The target was the bacterial phenylphosphate carboxylase subunit delta.

Target sequence: MKPTKAQWARIKLLATDVDGVLTDATVLYGAEGELAKPFFIRDGMGLRLLEGAGVRVAVVTSEDSALVGARVKKLMLSAYRPGQKRKGEAMAALRAEFSVAPEEIAYIGDDVNDLEAFAAVGIAVAPADGHSLLRQKAHFVSAFAGGRGCVREVADLILEAKGIDSGLLWANLHPQSVARDSGSV

Starting minibinder: SEVKRLIAEYYEQLEVLVQQILDASSRLRADPDDEEAQRELDAARGEHQRVLRKLSAARAILVEENQ

The predicted pose of the binder on its target:
Amino acid sequence: MKPTKAQWARIKLLATDVDGVLTDATVLYGAEGELAKPFFIRDGMGLRLLEGAGVRVAVVTSEDSALVGARVKKLMLSAYRPGQKRKGEAMAALRAEFSVAPEEIAYIGDDVNDLEAFAAVGIAVAPADGHSLLRQKAHFVSAFAGGRGCVREVADLILEAKGIDSGLLWANLHPQSVARDSGSV
Amino acid sequence: SEVKRLIAEYYEQLEVLVQQILDASSRLRADPDDEEAQRELDAARGEHQRVLRKLSAARAILVEENQ
């Protein structure tokens, strides 16, 4: 059964995997290692809106990539946890650190190493192209593939359930100059 | 730590302030001449921006404490 509006509305922390969730599981390699990861810009907008609304965002990954660290920093996200092989332990640590209950966490993961996290959170999400076992165990299967809007969909569900107008929130993140005289309201 | 507790308080404040912004905005849509709703909107937007700045500063302190 899909999560209720009330279940989405109590989310205080969105934790997300990177590869196959924020990306389409693609990385560009050169002779010296990673060159680029293709992130989806609309996911970034959703994550910035969540942070501005008081919902923390944690990026949790088994890899340790400077590219991911730079993305997290650019988006001003609450937490980056690289090198996390045991995702259940990572969720327990985040719960203790941020003083949130399991029902206040959503997690997005796409492969079998995410199953421990699925068991540790209130809303477990798989992208449309996630591993079949994850899609079977998830509380919500996104209509969108990894790196193609699944994270944005989850962000929008959280914001909508909280009654948040994304346009108003965005405008307040980018205040107008003091000398404004337009009278728009 | 104390910085972590302060950050948690700021996130709770952001949640409250966003709801205040939405409520006041809704009242202004219903009555554009509602001066009280306008004052509440302006105050909540200003405080939301101040809390965002405080949060950014607190996060920078937390990063330094973890080095």

Every structure and binding outcome here is a prediction from a modeled interface rather than a measurement.

The first variant carried L22→T, in the binder's first helix, and came out far ahead of the starting design in the prediction. Leucine had rested against the target's I164 and D165, whereas threonine sat against neighboring G163. Threonine is shorter and more polar, so it may have fitted more comfortably beside this loop, with its backbone groups and acidic side chain. The mutation was kept, and this variant became the reference, the best design so far and the one to beat.

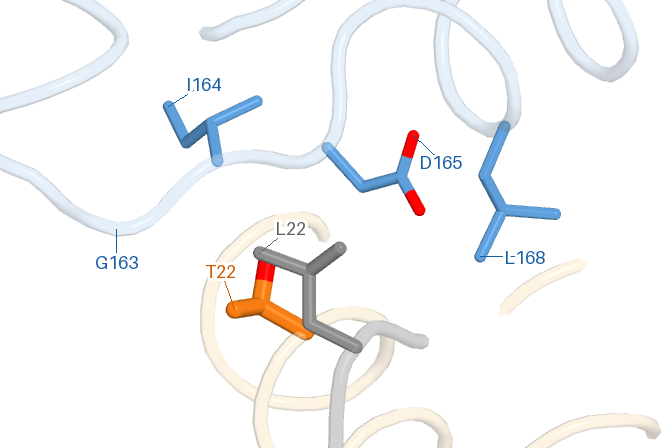
L22→T is shown with the old side chain in gray, the new one in orange, and target residues G163, I164, D165 and L168 in blue. These views use one predicted model apiece and draw its polar contacts as dashes; the text goes by what most predictions agree on, which may be fewer bonds.

The next variant combined E15→D with L52→F, and the prediction put it far behind the reference. The binder's E15 had formed a salt bridge with target K162, while L52, on the second helix, had touched target L173. The variant could not be placed reliably on the target, so its contacts gave no explanation. Aspartate has less reach and phenylalanine needs more room, but neither was tested alone.

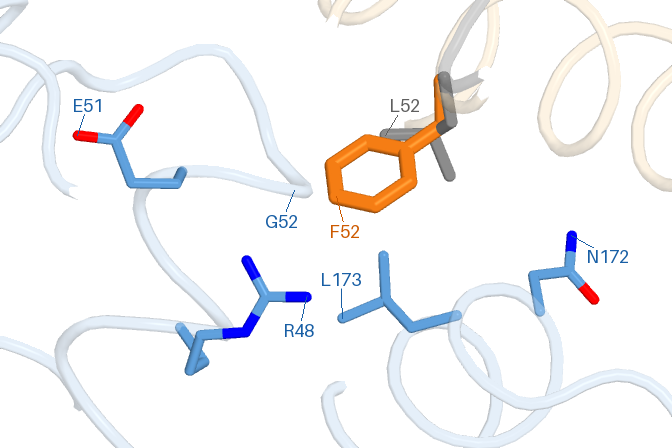
L52→F is shown among target residues E51, G52, N172 and L173.

With V18→D and R59→M, the design came out far behind in the prediction. The binder's V18 had nestled against target A53 and I164, and its R59 had hydrogen-bonded to the backbone of target M76 and L77. No trustworthy complex emerged. Putting a charge against a nonpolar patch is usually costly, and methionine cannot donate arginine's hydrogen bonds, so either mutation could have contributed.

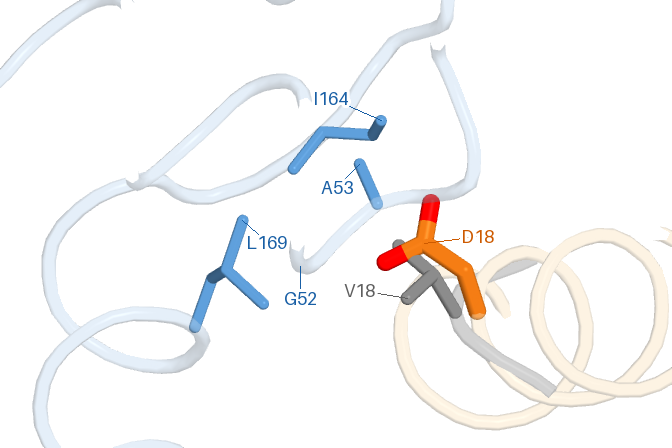
V18→D is laid onto the reference pose, near target A53, I164 and L169.

Pairing Y11→N with Q49→L left the variant far behind in the prediction. In the reference, the binder's Y11 hydrogen-bonded to target E51 and S78 and lay against E51, G54 and R56. Its Q49 hydrogen-bonded to target N172 and touched P175. The new binding arrangement was uncertain, although asparagine lacks the reach of tyrosine and leucine lacks the amide of glutamine.

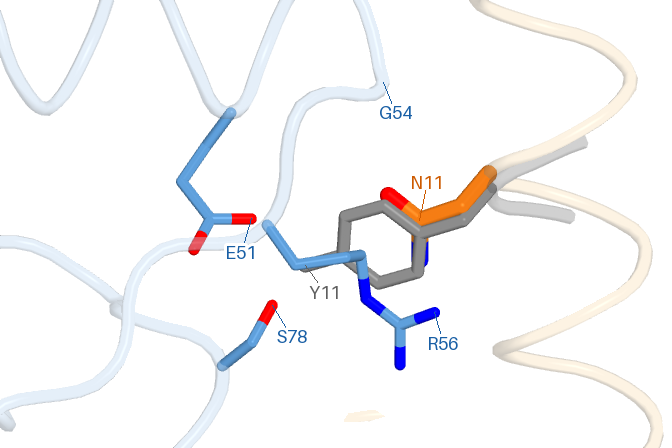
Y11→N appears beside target E51, G54, R56 and S78.

Y11→R together with R45→T also came out far behind in the prediction. These mutations replaced the same tyrosine and an arginine that had leaned on target N172 and hydrogen-bonded to it. The model settled on no dependable placement. An arginine at binder position 11 might have been repelled by target R56, but its effect could not be separated from that of the threonine.

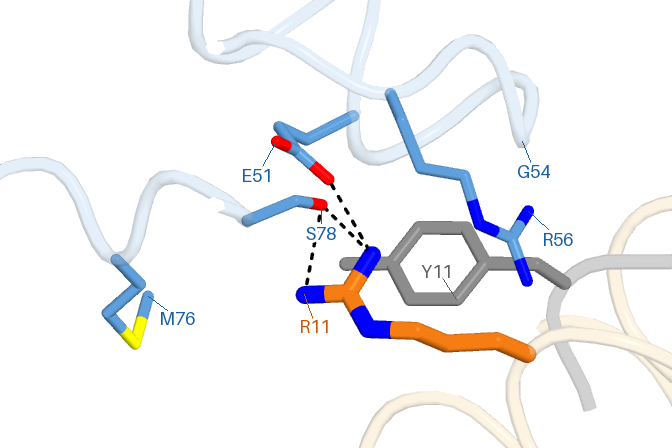
Y11→R is drawn with target E51, G54, R56, M76 and S78.

A variant bearing L14→W and G46→H finished far behind the reference in the prediction. The binder's L14 had lain against target G54, while its G46 had made no consistent contact. Both mutations added bulk, and tryptophan may have been too large where the helix approached the target backbone. Without a reliable complex, that remained a guess.

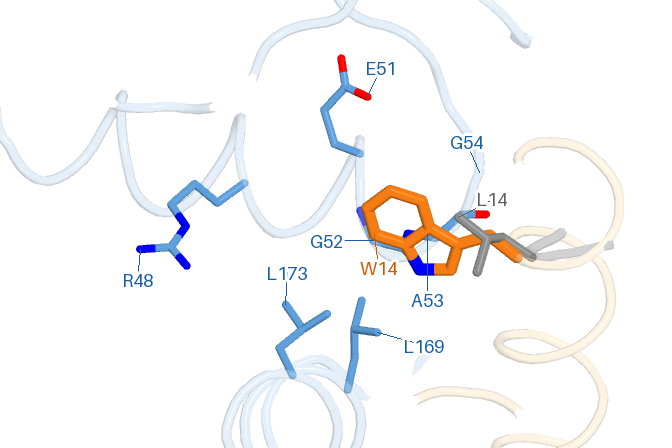
L14→W is overlaid on the reference pose, with target G52, A53, G54 and L173 around it.

The single mutation Q49→R came out about level in the prediction, and the reference was retained. Like glutamine, arginine hydrogen-bonded to target N172 and rested against N172 and P175. Both side chains carry hydrogen-bond donors on a flexible stem, which probably let one stand in for the other. The added charge brought no evident benefit.

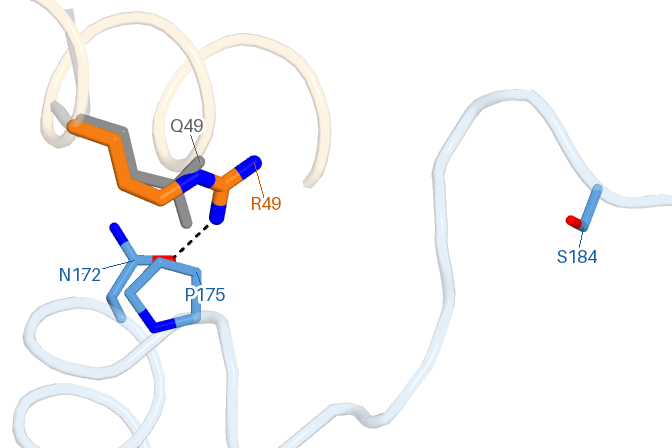
Q49→R is shown with target N172, P175 and S184.

On its own, Y11→N came out behind in the prediction. Asparagine still touched target G54 and R56, but the hydrogen bonds to E51 and S78 were gone, as was the packing against E51. This suggested that tyrosine's value lay partly in holding a hydroxyl far enough from the helix to reach those partners. The setback was smaller than when Q49→L accompanied it, hinting that the leucine had added a cost in that pair.

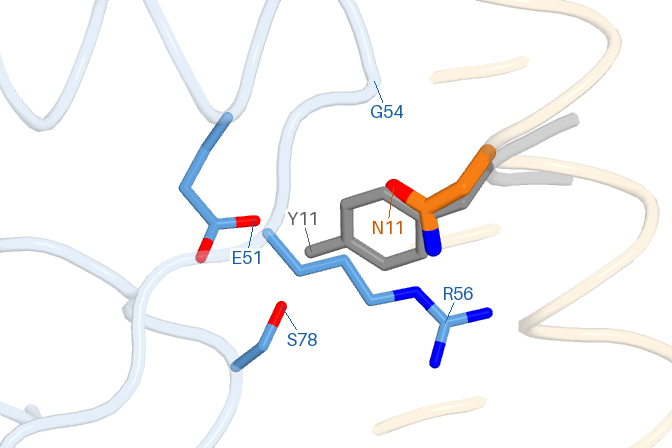
Y11→N is seen against target E51, G54, R56 and S78.

The prediction placed the combination of A8→R and T22→L far behind. Alanine at binder position 8 had only grazed target R56, and arginine merely brushed R56 and S99. Leucine spread beyond threonine's contact with target G163 to include I164 and D165. The first variant had already shown a large predicted preference for threonine over leucine, so that reversal could have been enough to explain the result. Touching more of the loop did not make a better design.

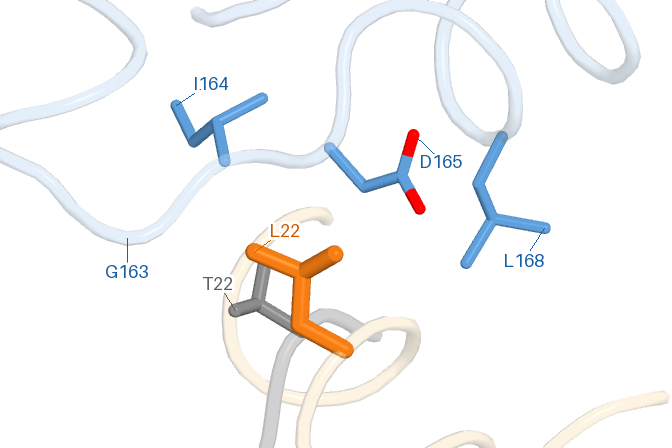
T22→L is shown beside target G163, I164, D165 and L168.

L14→N, made alone, came out far behind in the prediction. Asparagine preserved leucine's contact with target G54 and added a hydrogen bond to the backbone of target G52, while the binder's Y11 stopped packing against target E51. An amide must shed water to enter an interface, and the new bond may not have repaid that cost. Asparagine is also less favorable in a helix than leucine.

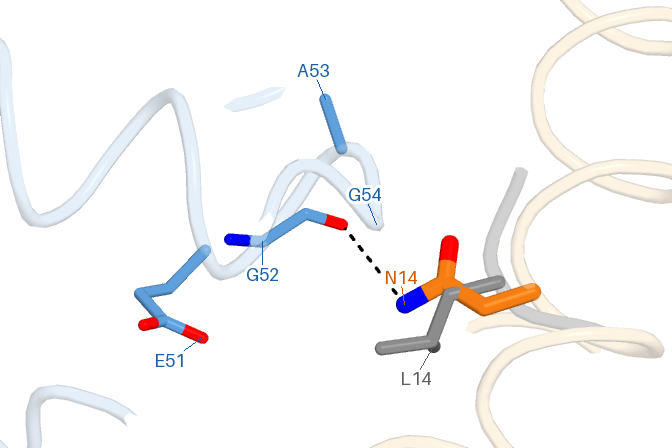
L14→N is drawn next to target E51, G52, A53 and G54.

Another variant introduced I21→R and fell far behind in the prediction. The binder's isoleucine had made a hydrophobic contact with target L168. With arginine there was no credible pose to inspect, but a long, charged side chain was plausibly a poor partner for that leucine.

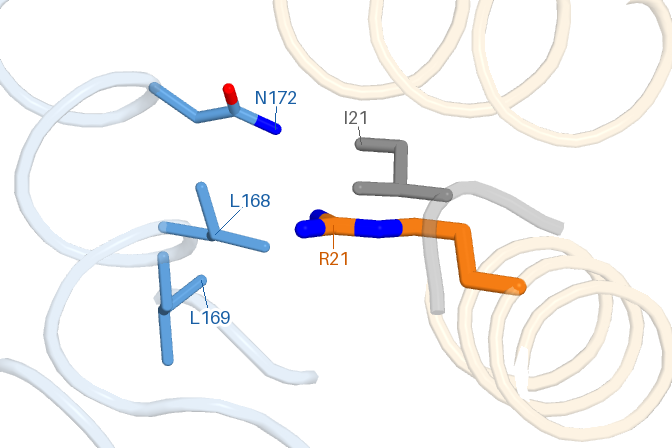
I21→R appears with target L168, L169 and N172.

Combining L6→R with Y11→R put the design far behind in the prediction. The binder's L6 had no lasting contact with the target, whereas Y11 had hydrogen-bonded to target E51 and S78. The complex was again too uncertain to read. Both variants containing Y11→R had now fared alike, which cast suspicion on that mutation, although each had carried a second change.

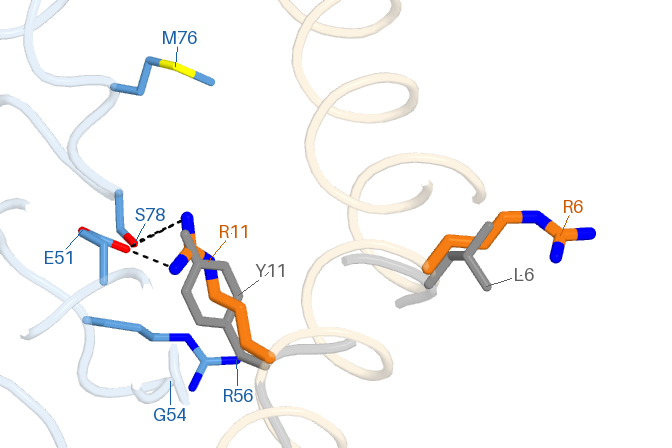
Y11→R and L6→R are shown with target E51, G54, R56 and S78.

The variant with T22→F and L52→Q came out far behind in the prediction. Where threonine had touched target G163, phenylalanine lay across I164, D165, L168 and L169. Glutamine kept leucine's contact with target L173 and gained a hydrogen bond to the backbone of target G52. These richer contacts did not explain the loss. It was consistent with large side chains being unwelcome at binder position 22, but placing a polar group against L173 might also have mattered.

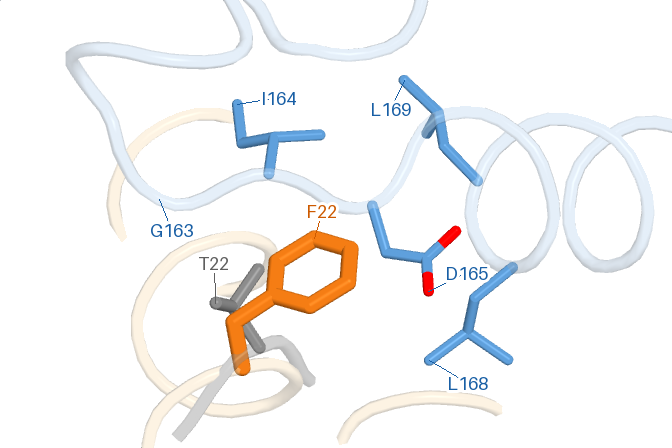
T22→F is shown among target G163, I164, D165, L168 and L169.

Combining A8→D with E15→G put the design ahead in the prediction. Aspartate turned a glancing contact with target R56 into a salt bridge. Glycine gave up the salt bridge to target K162 and only skimmed A53 and G54. The new charge pair may have been worth more than the old one, or removing the glutamate may have eased the fit, and this variant could not distinguish the two. Both mutations joined T22 in the new reference.

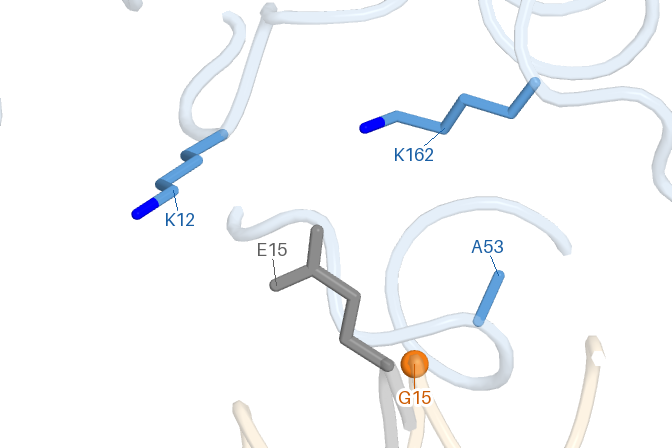
E15→G is drawn with target K12, A53 and K162.

H48→Y came out neither clearly ahead nor behind in the prediction. The binder's histidine had hydrogen-bonded to the backbone of target G52 and to target N172. Tyrosine kept the bond to G52 and instead packed against N172 and L173. Elsewhere, binder L14 lost its contact with target G54, binder V18 its contact with target A53, and binder R45 its backbone hydrogen bond to target N172. Gains and losses apparently canceled, and histidine stayed.

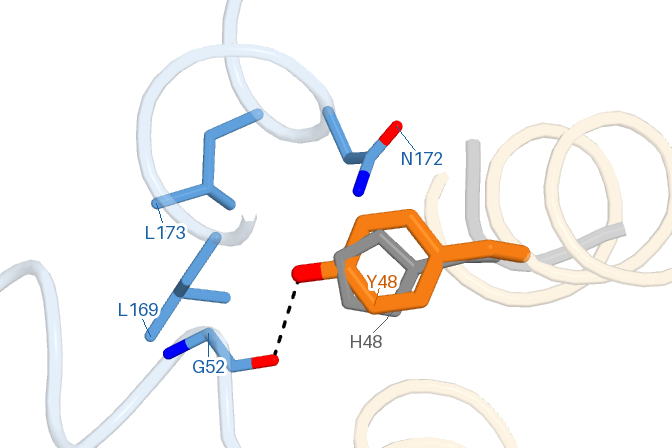
H48→Y appears among target G52, L169, N172 and L173.

With S25→G and R45→Q, the variant came out ahead in the prediction. Glycine, like serine, made only faint contact with target L168. Glutamine lost arginine's side-chain hydrogen bond to target N172 but retained the backbone bond and the packing. Meanwhile the binder's T22 gained contact with target I164 and D165. The benefit may therefore have come from a subtle resettling against that loop, though neither mutation could be credited alone. Both were carried forward into the reference.

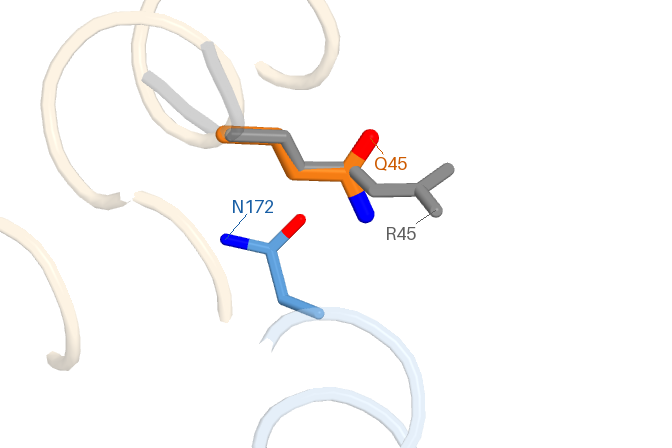
R45→Q is shown beside target N172.

The pair D8→N and R59→P landed behind that reference in the prediction. Asparagine reduced the salt bridge with target R56 to a hydrogen bond, and proline lost arginine's hydrogen bonds to the backbone of target M76 and L77, leaving no stable contact there. Proline also tends to disrupt helices. Any of these effects could have contributed.

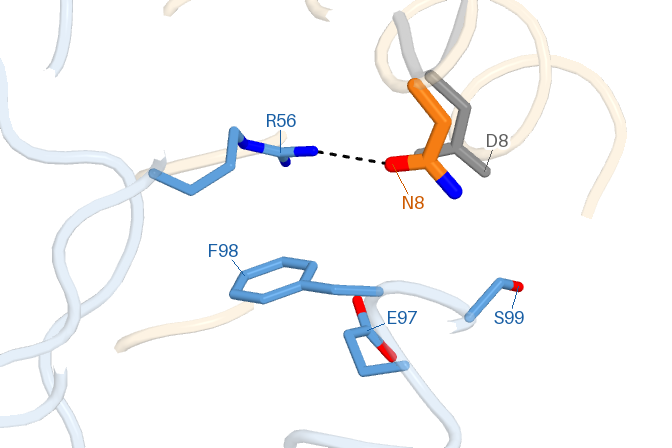
D8→N is drawn with target R56, E97, F98 and S99.

A variant joining Y11→N and T22→L came out far behind in the prediction. In the reference, the binder's Y11 still hydrogen-bonded to target E51 and S78, while its T22 sat against target I164 and D165 and hydrogen-bonded to the D165 backbone. The variant had no reliable bound structure. Each replacement removed a hydroxyl, and each had been the less favored residue in an earlier single comparison, so both probably played a part.

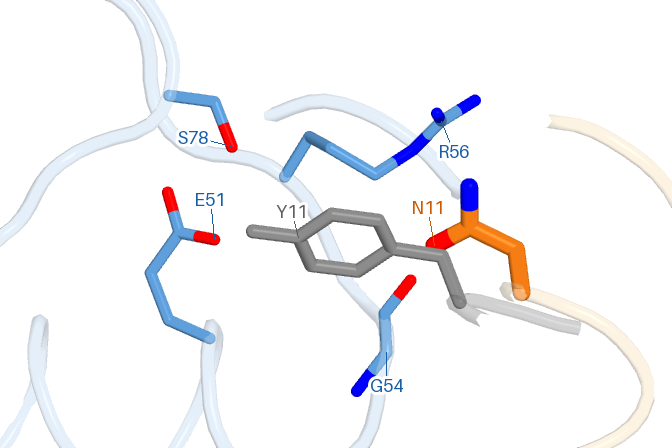
Y11→N is shown facing target E51, G54, R56 and S78.

The best design overall carried A8→D, E15→G, L22→T, S25→G and R45→Q. It came out far ahead of the starting minibinder in the prediction, with a confidently modeled interface.

Final sequence: SEVKRLIDEYYEQLGVLVQQITDAGSRLRADPDDEEAQRELDAAQGEHQRVLRKLSAARAILVEENQ

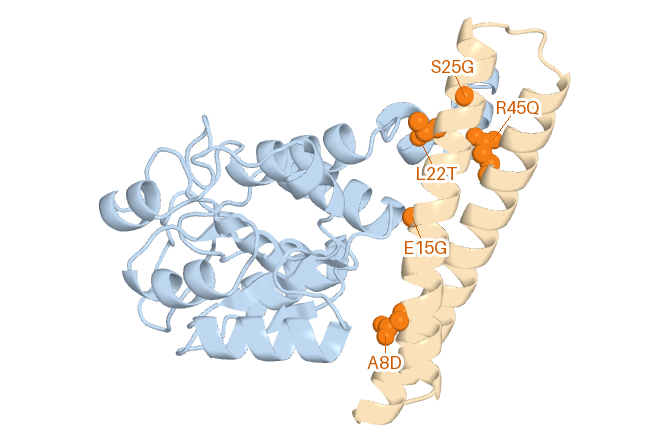
The whole final complex is shown with the target in pale blue, the binder in pale orange, and the side chains that differ from the start as orange spheres.

Against this target, the predictions favored a first helix with a nonpolar middle and polar contacts on either side. Binder L14, V18 and I21 covered target G54, A53, I164 and L168. Toward one end, an acidic D8 paired with target R56, and Y11 supplied a ring and a hydroxyl that reached target E51 and S78. Toward the other, a small, polar T22 fitted the target loop at I164 and D165, giving the clearest gain from a single mutation. Binder Q19 bonded to the backbone of target K162 and binder R29 paired with target D165, though neither was varied.

On the second helix, the favored design surrounded target N172 with the hydrogen-bonding residues Q45, H48 and Q49, and tyrosine at 48 or arginine at 49 was tolerated in earlier references. Binder L52 provided a hydrophobic partner for target L173, and binder R59 reached the target backbone at M76 and L77.

The predictions argued against asparagine at binder positions 11 and 14, arginine at 21 and leucine at 22. Less certainly, because the mutations came in pairs, they also disfavored arginine at 11, aspartate at 18, phenylalanine at 22, and phenylalanine or glutamine at 52. They favored side chains matched in size and polarity to their patch of the target over those that simply made more contacts.